The binder covered a largely helical surface of a bacterial HicB family protein, where a patch of nonpolar side chains is bordered by charged and polar ones. All structures and binding effects described here were predicted by computation, and none was measured in the laboratory.

Target sequence: MVQYTLVQSPEVILTVPGKDSVKAREKAMDQLIELMDAGELPTELSDGFAPQQFIEVKEPIVNPSPDEDAVTQAVQILSNLATLKLKLQDSRAEALQVHAEIDILFSDEPVSEEEIASLKDGFKALKAYAQANLRFKEARKQAAEARGVLDRALNTADPEPKVSKKSEH

Starting design, a 78-residue minibinder: RRRRRRRFLRRIFRIFARNFVILFRLLRRRRRRGRDDRELRNLLRREINLVFDPDDESDFRELQRIMRRLFRVFLRYR

A model of the two together, with the target as the first chain:
């Protein structure tokens, strides 16, 4: 990932994938345009603003601390869970199709040689779904702990009173 | 279709993880207090919930909307 800032608004940080390149600066410009469209950016754009005017943030953003490392790990765990859920959903769709095909085997209709030949691939799909389900369930246990880490981290950053502050909301 | 959608959503999850850390650092600095700080924290919690248990396509669209709004809050925080 690479980060850019603006001379006119150094507090604006745009984060895009890849290394500093023409493509990365074009992606940063797309993000900037979205911000301008939403009215969330100061409107004093300089005349002739262009991707070359982005300033790369070269200093590491990381001031290492144990709390930041825990948050970084926790968000990676959540990202992995979401990815595994997508894989599980795809595997489940394939498995349900195989399940419907297997029901045909127990019907009164004759089974074709093509259907018999496809059974091996069908059981592979069922096995893949079962394995994806196991991986997802294990990842969800870790994600529950990671979610707790993130919830605590977000709460300790605010000196809110315990209960009385919610009554204002 | 599924492959393109899946690659797109995996990219969204990577952006979520990276931007969350950046926004958490901003929140930890406590440069602003009150409404903007509560808004940032509430959006981050909403983002966590959507990533933790997305149900359908509308939840993925809501996640993208929240990510864009978080970026706007980030710019106001300075």
């Amino acid at each position: 990932m690479v980060q850019y800032t603006l001379v006119q608004s150094p507090e604006v940080i745009l984060t895009v994938p890849g290394k500093d390149s023409v493509k990365a600066r074009e992606k940063a410009m797309d993000q900037l345009i979205e911000l301008m469209d939403a009215g969330e950016l100061p409107t004093e754009l300089s005349d002739g603003f262009a991707p070359q005017q982005f300033i790369e943030v070269k200093e590491p953003i990381v001031n290492p601390s144990p709390d930041e490392d825990a948050v970084t790990q926790a968000v990676q765990i959540l990202s992995n869970l979401a990815t595994l859920k997508l894989k599980l959903q795809d595997s489940r769709a394939e498995a349900l199709q195989v399940h419907a095909e297997i029901d045909i085997l127990f019907s009164d209709e004759p089974v074709s040689e093509e259907e018999i030949a496809s059974l091996k691939d069908g059981f592979k799909a069922l096995k893949a779904y079962a394995q994806a389900n196991l991986r997802f369930k294990e990842a969800r246990k870790q994600a529950a702990e990671a979610r707790g880490v993130l919830d605590r981290a977000l709460n300790t950053a605010d000196p809110e009173p315990k209960v009385s502050k919610k009554s204002e909301h | 279709r599924r492959r393109r959608r899946r690659r797109f959503l995996r990219r969204i999850f990577r952006i979520f993880a990276r931007n969350f850390v950046i926004l958490f650092r901003l929140l930890r600095r406590r440069r602003r207090r009150g409404r903007d700080d509560r808004e940032l924290r509430n959006l981050l919690r909403r983002e966590i919930n959507l990533v933790f248990d997305p149900d359908d396509e509308s939840d993925f669209r809501e996640l993208q909307r929240i990510m864009r709004r978080l970026f706007r809050v980030f710019l106001r925080y300075r």

In the starting model, F13, F16, F20 and F24 of binder helix 1 lay along target V71, V75, A82, L86 and their neighbors. From binder helix 2, L44, I48, V51 and F52 covered a patch including target L78, L150 and L154. Each candidate was built on the baseline, the best design up to that point, and compared with it.

## Candidate 1: D53I

With D53I in the binder, engagement with the target was predicted to be severely impaired. D53, at the end of helix 2, had formed a salt bridge with target K85, and the variant had no reliable docking arrangement. Isoleucine cannot pair with lysine, so the lost charge was a plausible cause. The starting design remained the baseline.

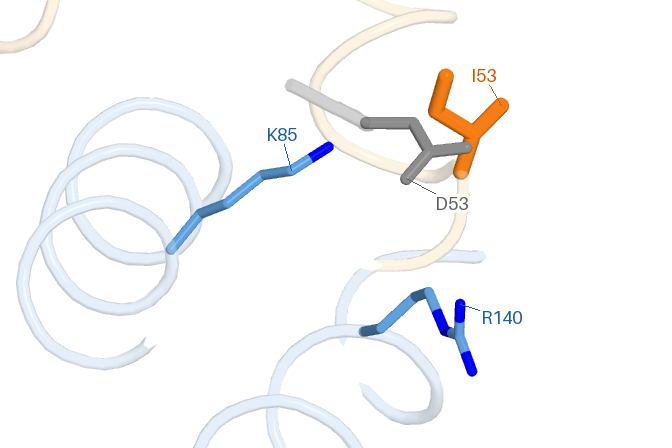
The D53I site with target K85 and R140, showing the old side chain in gray, the new one in orange and target residues in blue. Here and below, any dashes link polar atoms that lie close in one sampled model; only those that persist from model to model count as bonds in the text.

## Candidate 2: R30G and L75R

The R30G, L75R variant appeared, by computation, to bind far less strongly than the baseline, and was dropped. Binder R30, in a loop, had only grazed target P159, while L75 in helix 3 had no stable target contact. The variant could not be placed with confidence, which such sparse contacts did not explain. Added loop flexibility or charge at a nonpolar position might have contributed, but the substitutions were not separated.

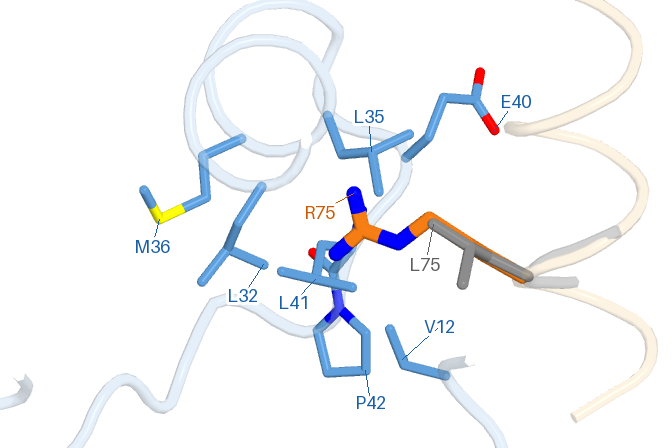
L75R, with the variant superposed on the earlier design's pose, near target V12, L32, L35, M36 and E40 to P42.

## Candidate 3: D55E

As a result of D55E, the predicted interaction was reinforced. The binder's loop residue D55 had lightly touched target K85 and Q89, whereas E55, with the same charge and a longer reach, made no persistent contact. The binder shifted on the target, and its I48 stopped packing against target R147. These contacts did not account for the gain. D55E was carried forward into the new baseline.

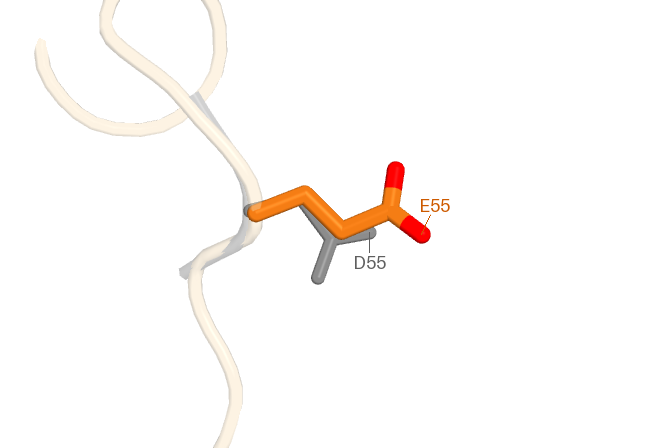
D55E, with the old binder superposed on the new pose and no target residue near enough to be drawn.

## Candidate 4: R14P

R14P was classed as affinity-reducing in the prediction. Both arginine and proline at this helix 1 position merely brushed target S79, but the pose moved. Binder L9 lost its packing on target L86, and binder R10 and F13 lost theirs on target T83. New contacts, including a salt bridge from binder R28 to target E68, evidently did not compensate. Proline lacks the amide hydrogen that a helix needs and probably distorted this segment. The baseline was kept.

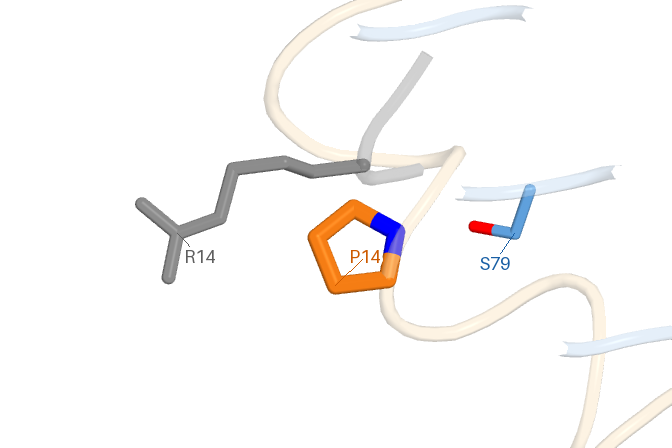
The R14P site beside target S79.

## Candidate 5: F20Y and I22A

When the binder took on F20Y and I22A, its expected engagement fell sharply. In helix 1, F20 had packed among target V71, V75, L150 and L154, and I22 against target Q3. No credible bound arrangement remained. Tyrosine would bring a hydroxyl into a nonpolar site, and alanine would remove most of the isoleucine's packing surface, so either could have been responsible. Neither was retained.

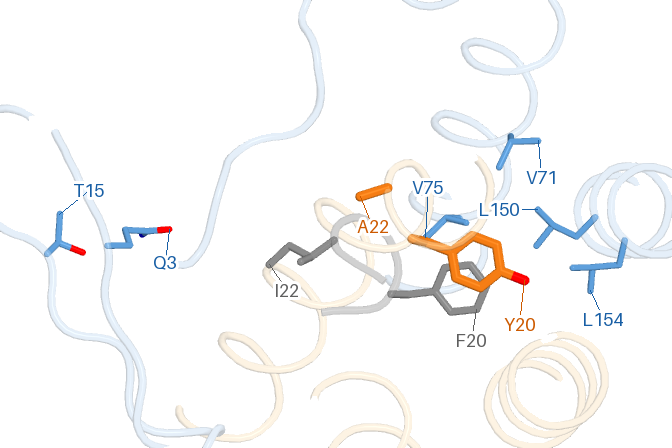
F20Y and I22A with target Q3, T15, V71, V75, L150 and L154.

## Candidate 6: R29Y

The R29Y variant seemed in the model to bind about as strongly as the baseline. At the end of binder helix 1, R29 had rested on target V62. Y29 instead packed against target E68 and hydrogen-bonded to it. As the pose adjusted, binder F24 lost contact with that glutamate and binder F13 with target T83. Gains and losses may have offset one another, and the baseline was unchanged.

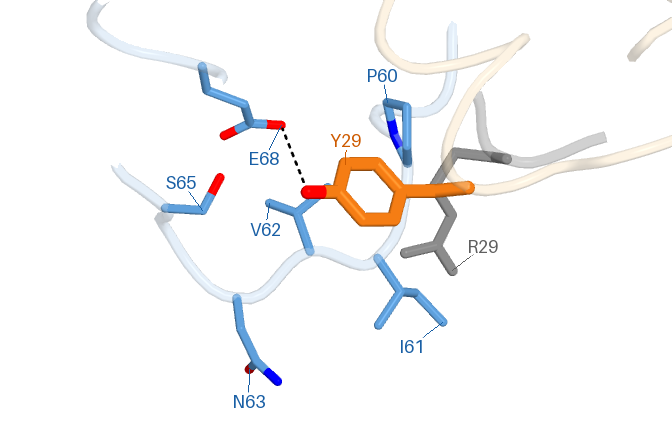
R29Y beside target P60 to N63, S65 and E68.

## Candidate 7: I22S

Owing to I22S, the computed interaction was greatly undermined. Binder I22 had packed on target Q3, and with serine the complex could not be modelled confidently. A small polar residue offers little packing surface and might also have weakened the binder's own fold. The result suggested that shortening this side chain could have sufficed to harm candidate 5, although alanine was never tested alone. I22 was kept.

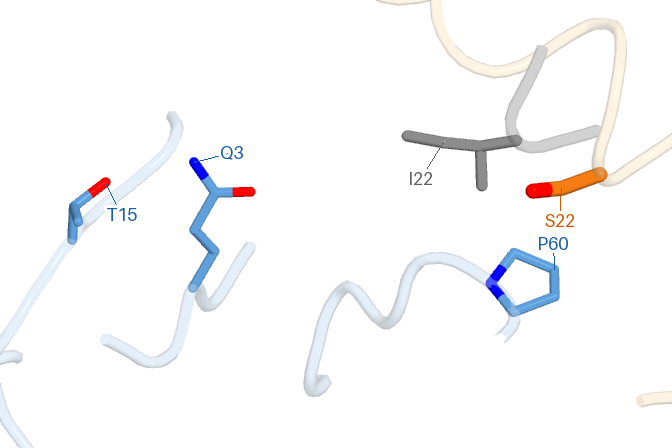
I22S with target Q3, T15 and P60.

## Candidate 8: R2N and R65E

The pair R2N and R65E was predicted to be affinity-reducing. R2, near the start of binder helix 1, had packed on target D90, and N2 held no lasting contact. Position 65 in binder helix 3 had none with either side chain. In the shifted pose, binder F16 gained packing on target L78 while binder R6 left target L86. Removing a positive charge near an aspartate may have been costly, but the charge reversal at position 65 could not be excluded. Both were discarded.

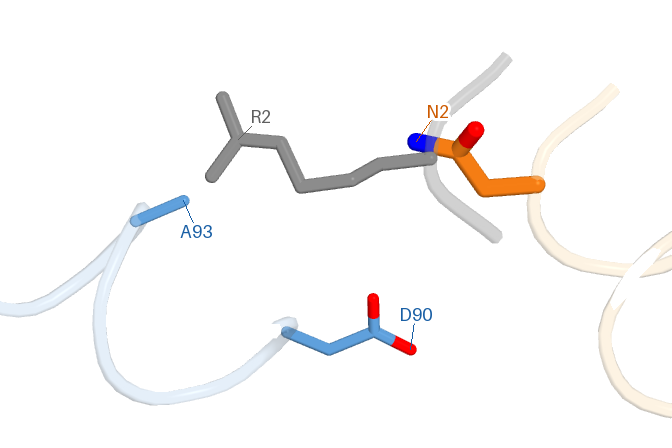
R2N near target D90 and A93.

## Candidate 9: L75I

With L75I introduced, the binder's predicted engagement was heavily impaired. In this baseline, L75 of helix 3 packed on target P10, but the isoleucine variant found no dependable pose. The two residues are equally large and both nonpolar, which pointed to shape. Branching next to the backbone may have disturbed the helix or its packing. Leucine stayed in place.

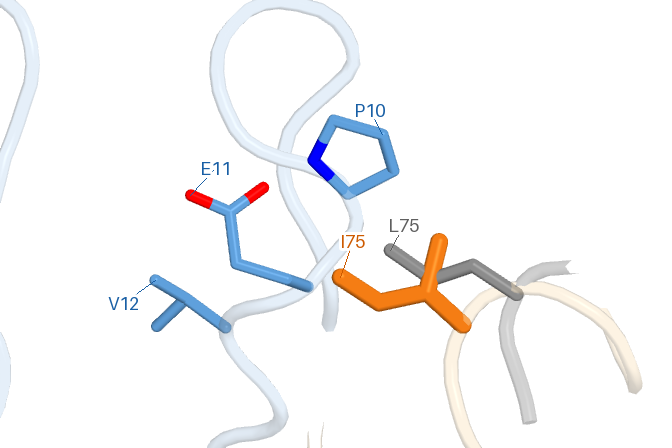
L75I, with the variant overlaid on the earlier design's pose, beside target P10, E11 and V12.

## Candidate 10: R38F

The R38F variant appeared to bind much more weakly than the baseline in the prediction. R38, in binder helix 2, had no consistent target contact, yet its replacement left the binder's placement uncertain. The contacts offered no explanation, although exchanging a charge for an aromatic ring might have affected folding or longer-range attraction. The substitution was not adopted.

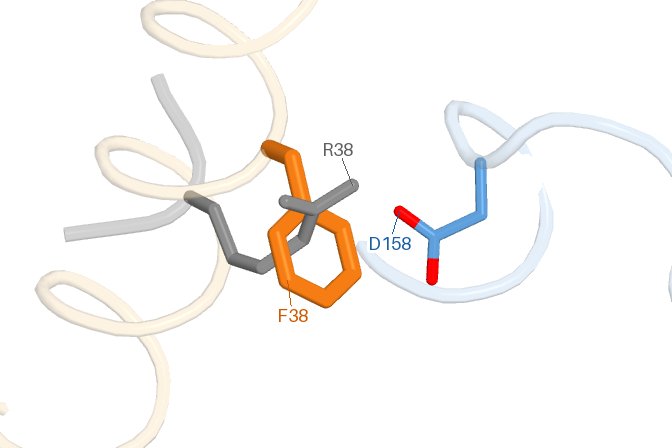
The R38F site with target D158.

## Candidate 11: F20L

Because of F20L, the modelled interaction was severely weakened. The ring of binder F20 had bridged target V71 and V75 on one side and L150 and L154 on the other, and leucine gave no trustworthy complex. Since leucine is also nonpolar, the site probably required the size and flat shape of phenylalanine. Candidate 5 was compatible with such a close fit, though its second substitution prevented a firm conclusion about tyrosine. F20 was retained.

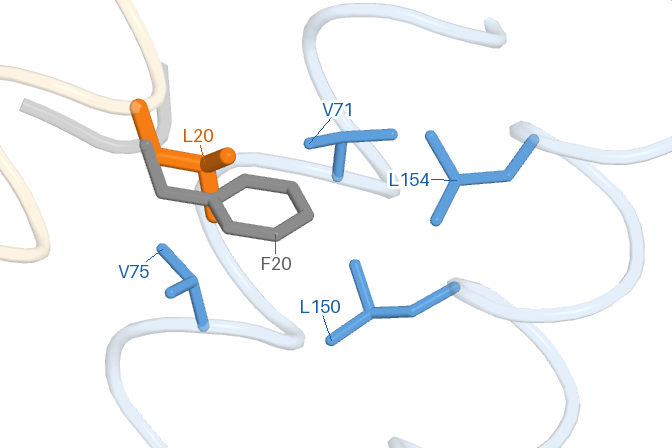
F20L, with the variant superposed on the earlier design's pose, among target V71, V75, L150 and L154.

## Candidate 12: I48M

I48M was computed to be strongly affinity-reducing. I48, in binder helix 2, had packed on target L150, whereas the methionine variant lacked a well-defined binding mode. Methionine preserves the nonpolar character but is longer and more flexible, so a compact, branched side chain may have fitted better. The baseline stood.

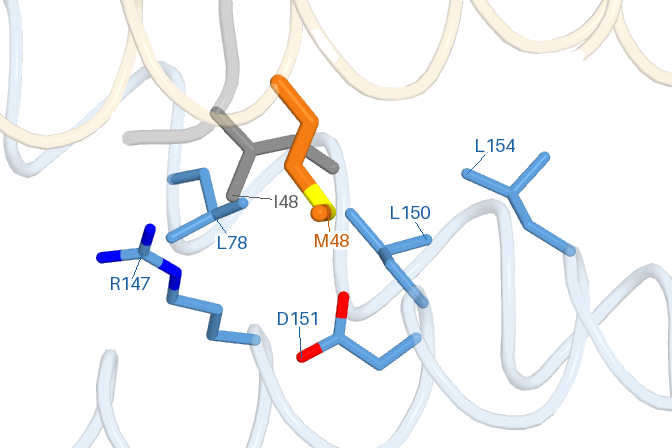
I48M with target L78, R147, L150, D151 and L154.

## Candidate 13: I48Y and L75K

Once the binder carried I48Y and L75K, its engagement was expected to be far weaker. Binder Y48 kept the contact with target L150, added packing on R147 and L154, and hydrogen-bonded to D151. Binder K75 lost the leucine's contact with target P10. The pose shifted, bringing some new contacts elsewhere but separating binder R6 and L9 from target L86 and binder F13 from target T83. The bulkier tyrosine may have displaced the binder, or the lysine may have disrupted helix 3 packing. The substitutions were not tested apart, and neither was kept.

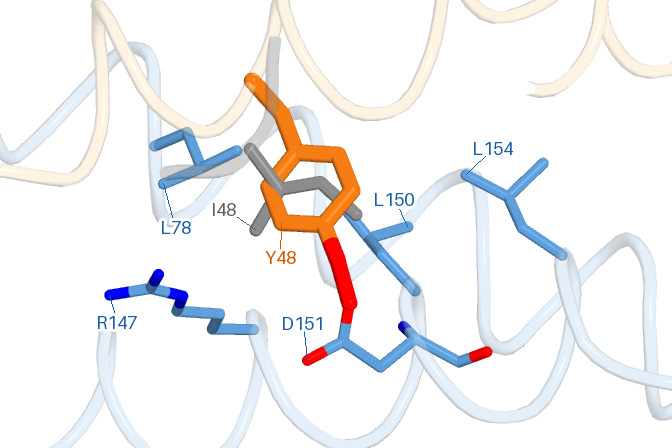
I48Y with target L78, R147, L150, D151 and L154.

## Candidate 14: P54L and Q64R

The P54L, Q64R variant seemed, as modelled, to bind more strongly than the baseline. In the loop after binder helix 2, P54 had packed on target K85 and hydrogen-bonded to it through the backbone, while L54 only skimmed target A82 and K85. Position 64 in binder helix 3 had no stable contact before or after. Binder D53 switched its salt bridge from target K85 to R140, and binder I48 gained packing on target L78 and R147. Releasing the proline's constraint may have let helix 2 settle better, but neither substitution could be credited alone. Both joined the baseline.

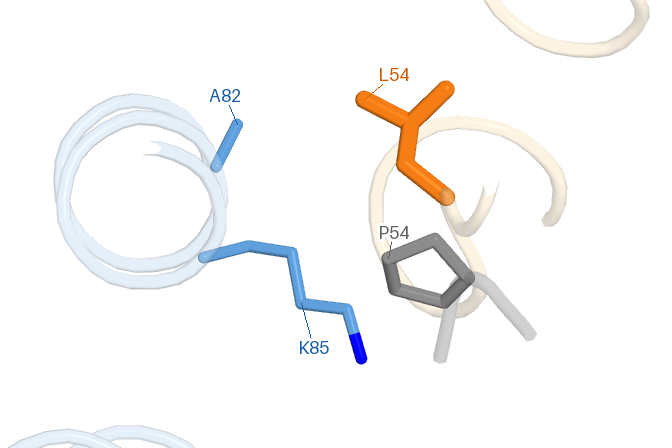
P54L beside target A82 and K85.

## Candidate 15: F8Y and L54F

Under F8Y and L54F, the predicted interaction was essentially undisturbed. F8 in binder helix 1 had packed on target E40, whereas Y8 packed on target P42 and hydrogen-bonded to its backbone. Binder F54 replaced the leucine's glancing contacts with packing on target L86. However, binder F60 lost its own contact with L86, and binder F13 left target T83. The new interactions apparently only replaced old ones, and the baseline was not updated.

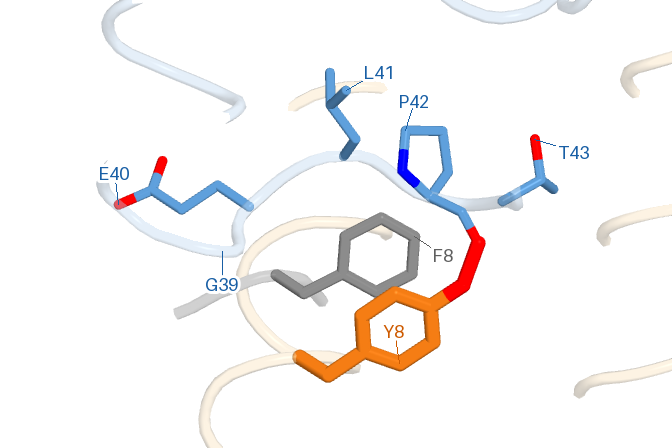
F8Y with target G39 to T43.

## The resulting design

The best design overall was candidate 14, which differed from the start by P54L, D55E and Q64R. It was predicted to bind far better than the starting design, with a confidently modelled interface. In this model, binder E55 formed a salt bridge with target K85 and a backbone hydrogen bond to target Q89.

Final sequence: RRRRRRRFLRRIFRIFARNFVILFRLLRRRRRRGRDDRELRNLLRREINLVFDLEDESDFRELRRIMRRLFRVFLRYR

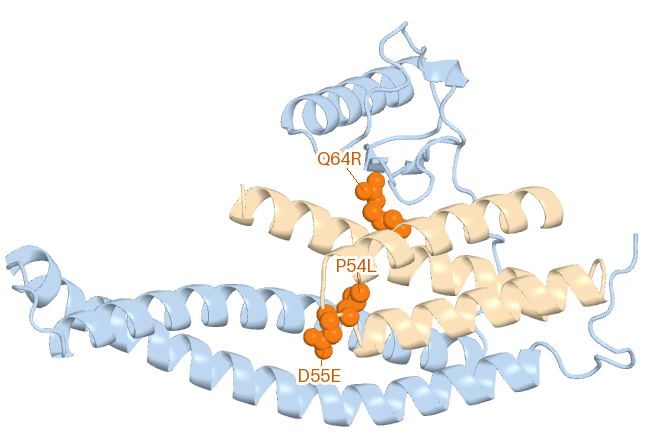
The whole final complex, with the target in pale blue, the binder in pale orange and side chains that differ from the start as orange spheres.

## What the predictions favored

The predictions favored a closely fitted nonpolar center. Binder F20 needed its aromatic ring among target V71, V75, L150 and L154, and compact I48 suited the patch at target L78 and L150. Binder F13 on target A82, T83 and L86, and binder F52 between target L78 and A144, extended this surface but were never varied. Outside the center, isoleucine at binder position 22 and leucine at 75 were preferred to every alternative tried.

Around the edge, the models favored complementary charges, with acidic binder D53 and E55 facing target R140 and K85, and binder arginines facing target D67, E68, D90, E94 and D158. The loop after helix 2 accommodated change, and both improvements involved it. The predictions argued against proline within helix 1, nonpolar replacements for binder D53 or R38, and treating similar nonpolar side chains as interchangeable. Extra contacts at one position were no assurance of stronger predicted binding when packing on target T83 and L86 was lost alongside them.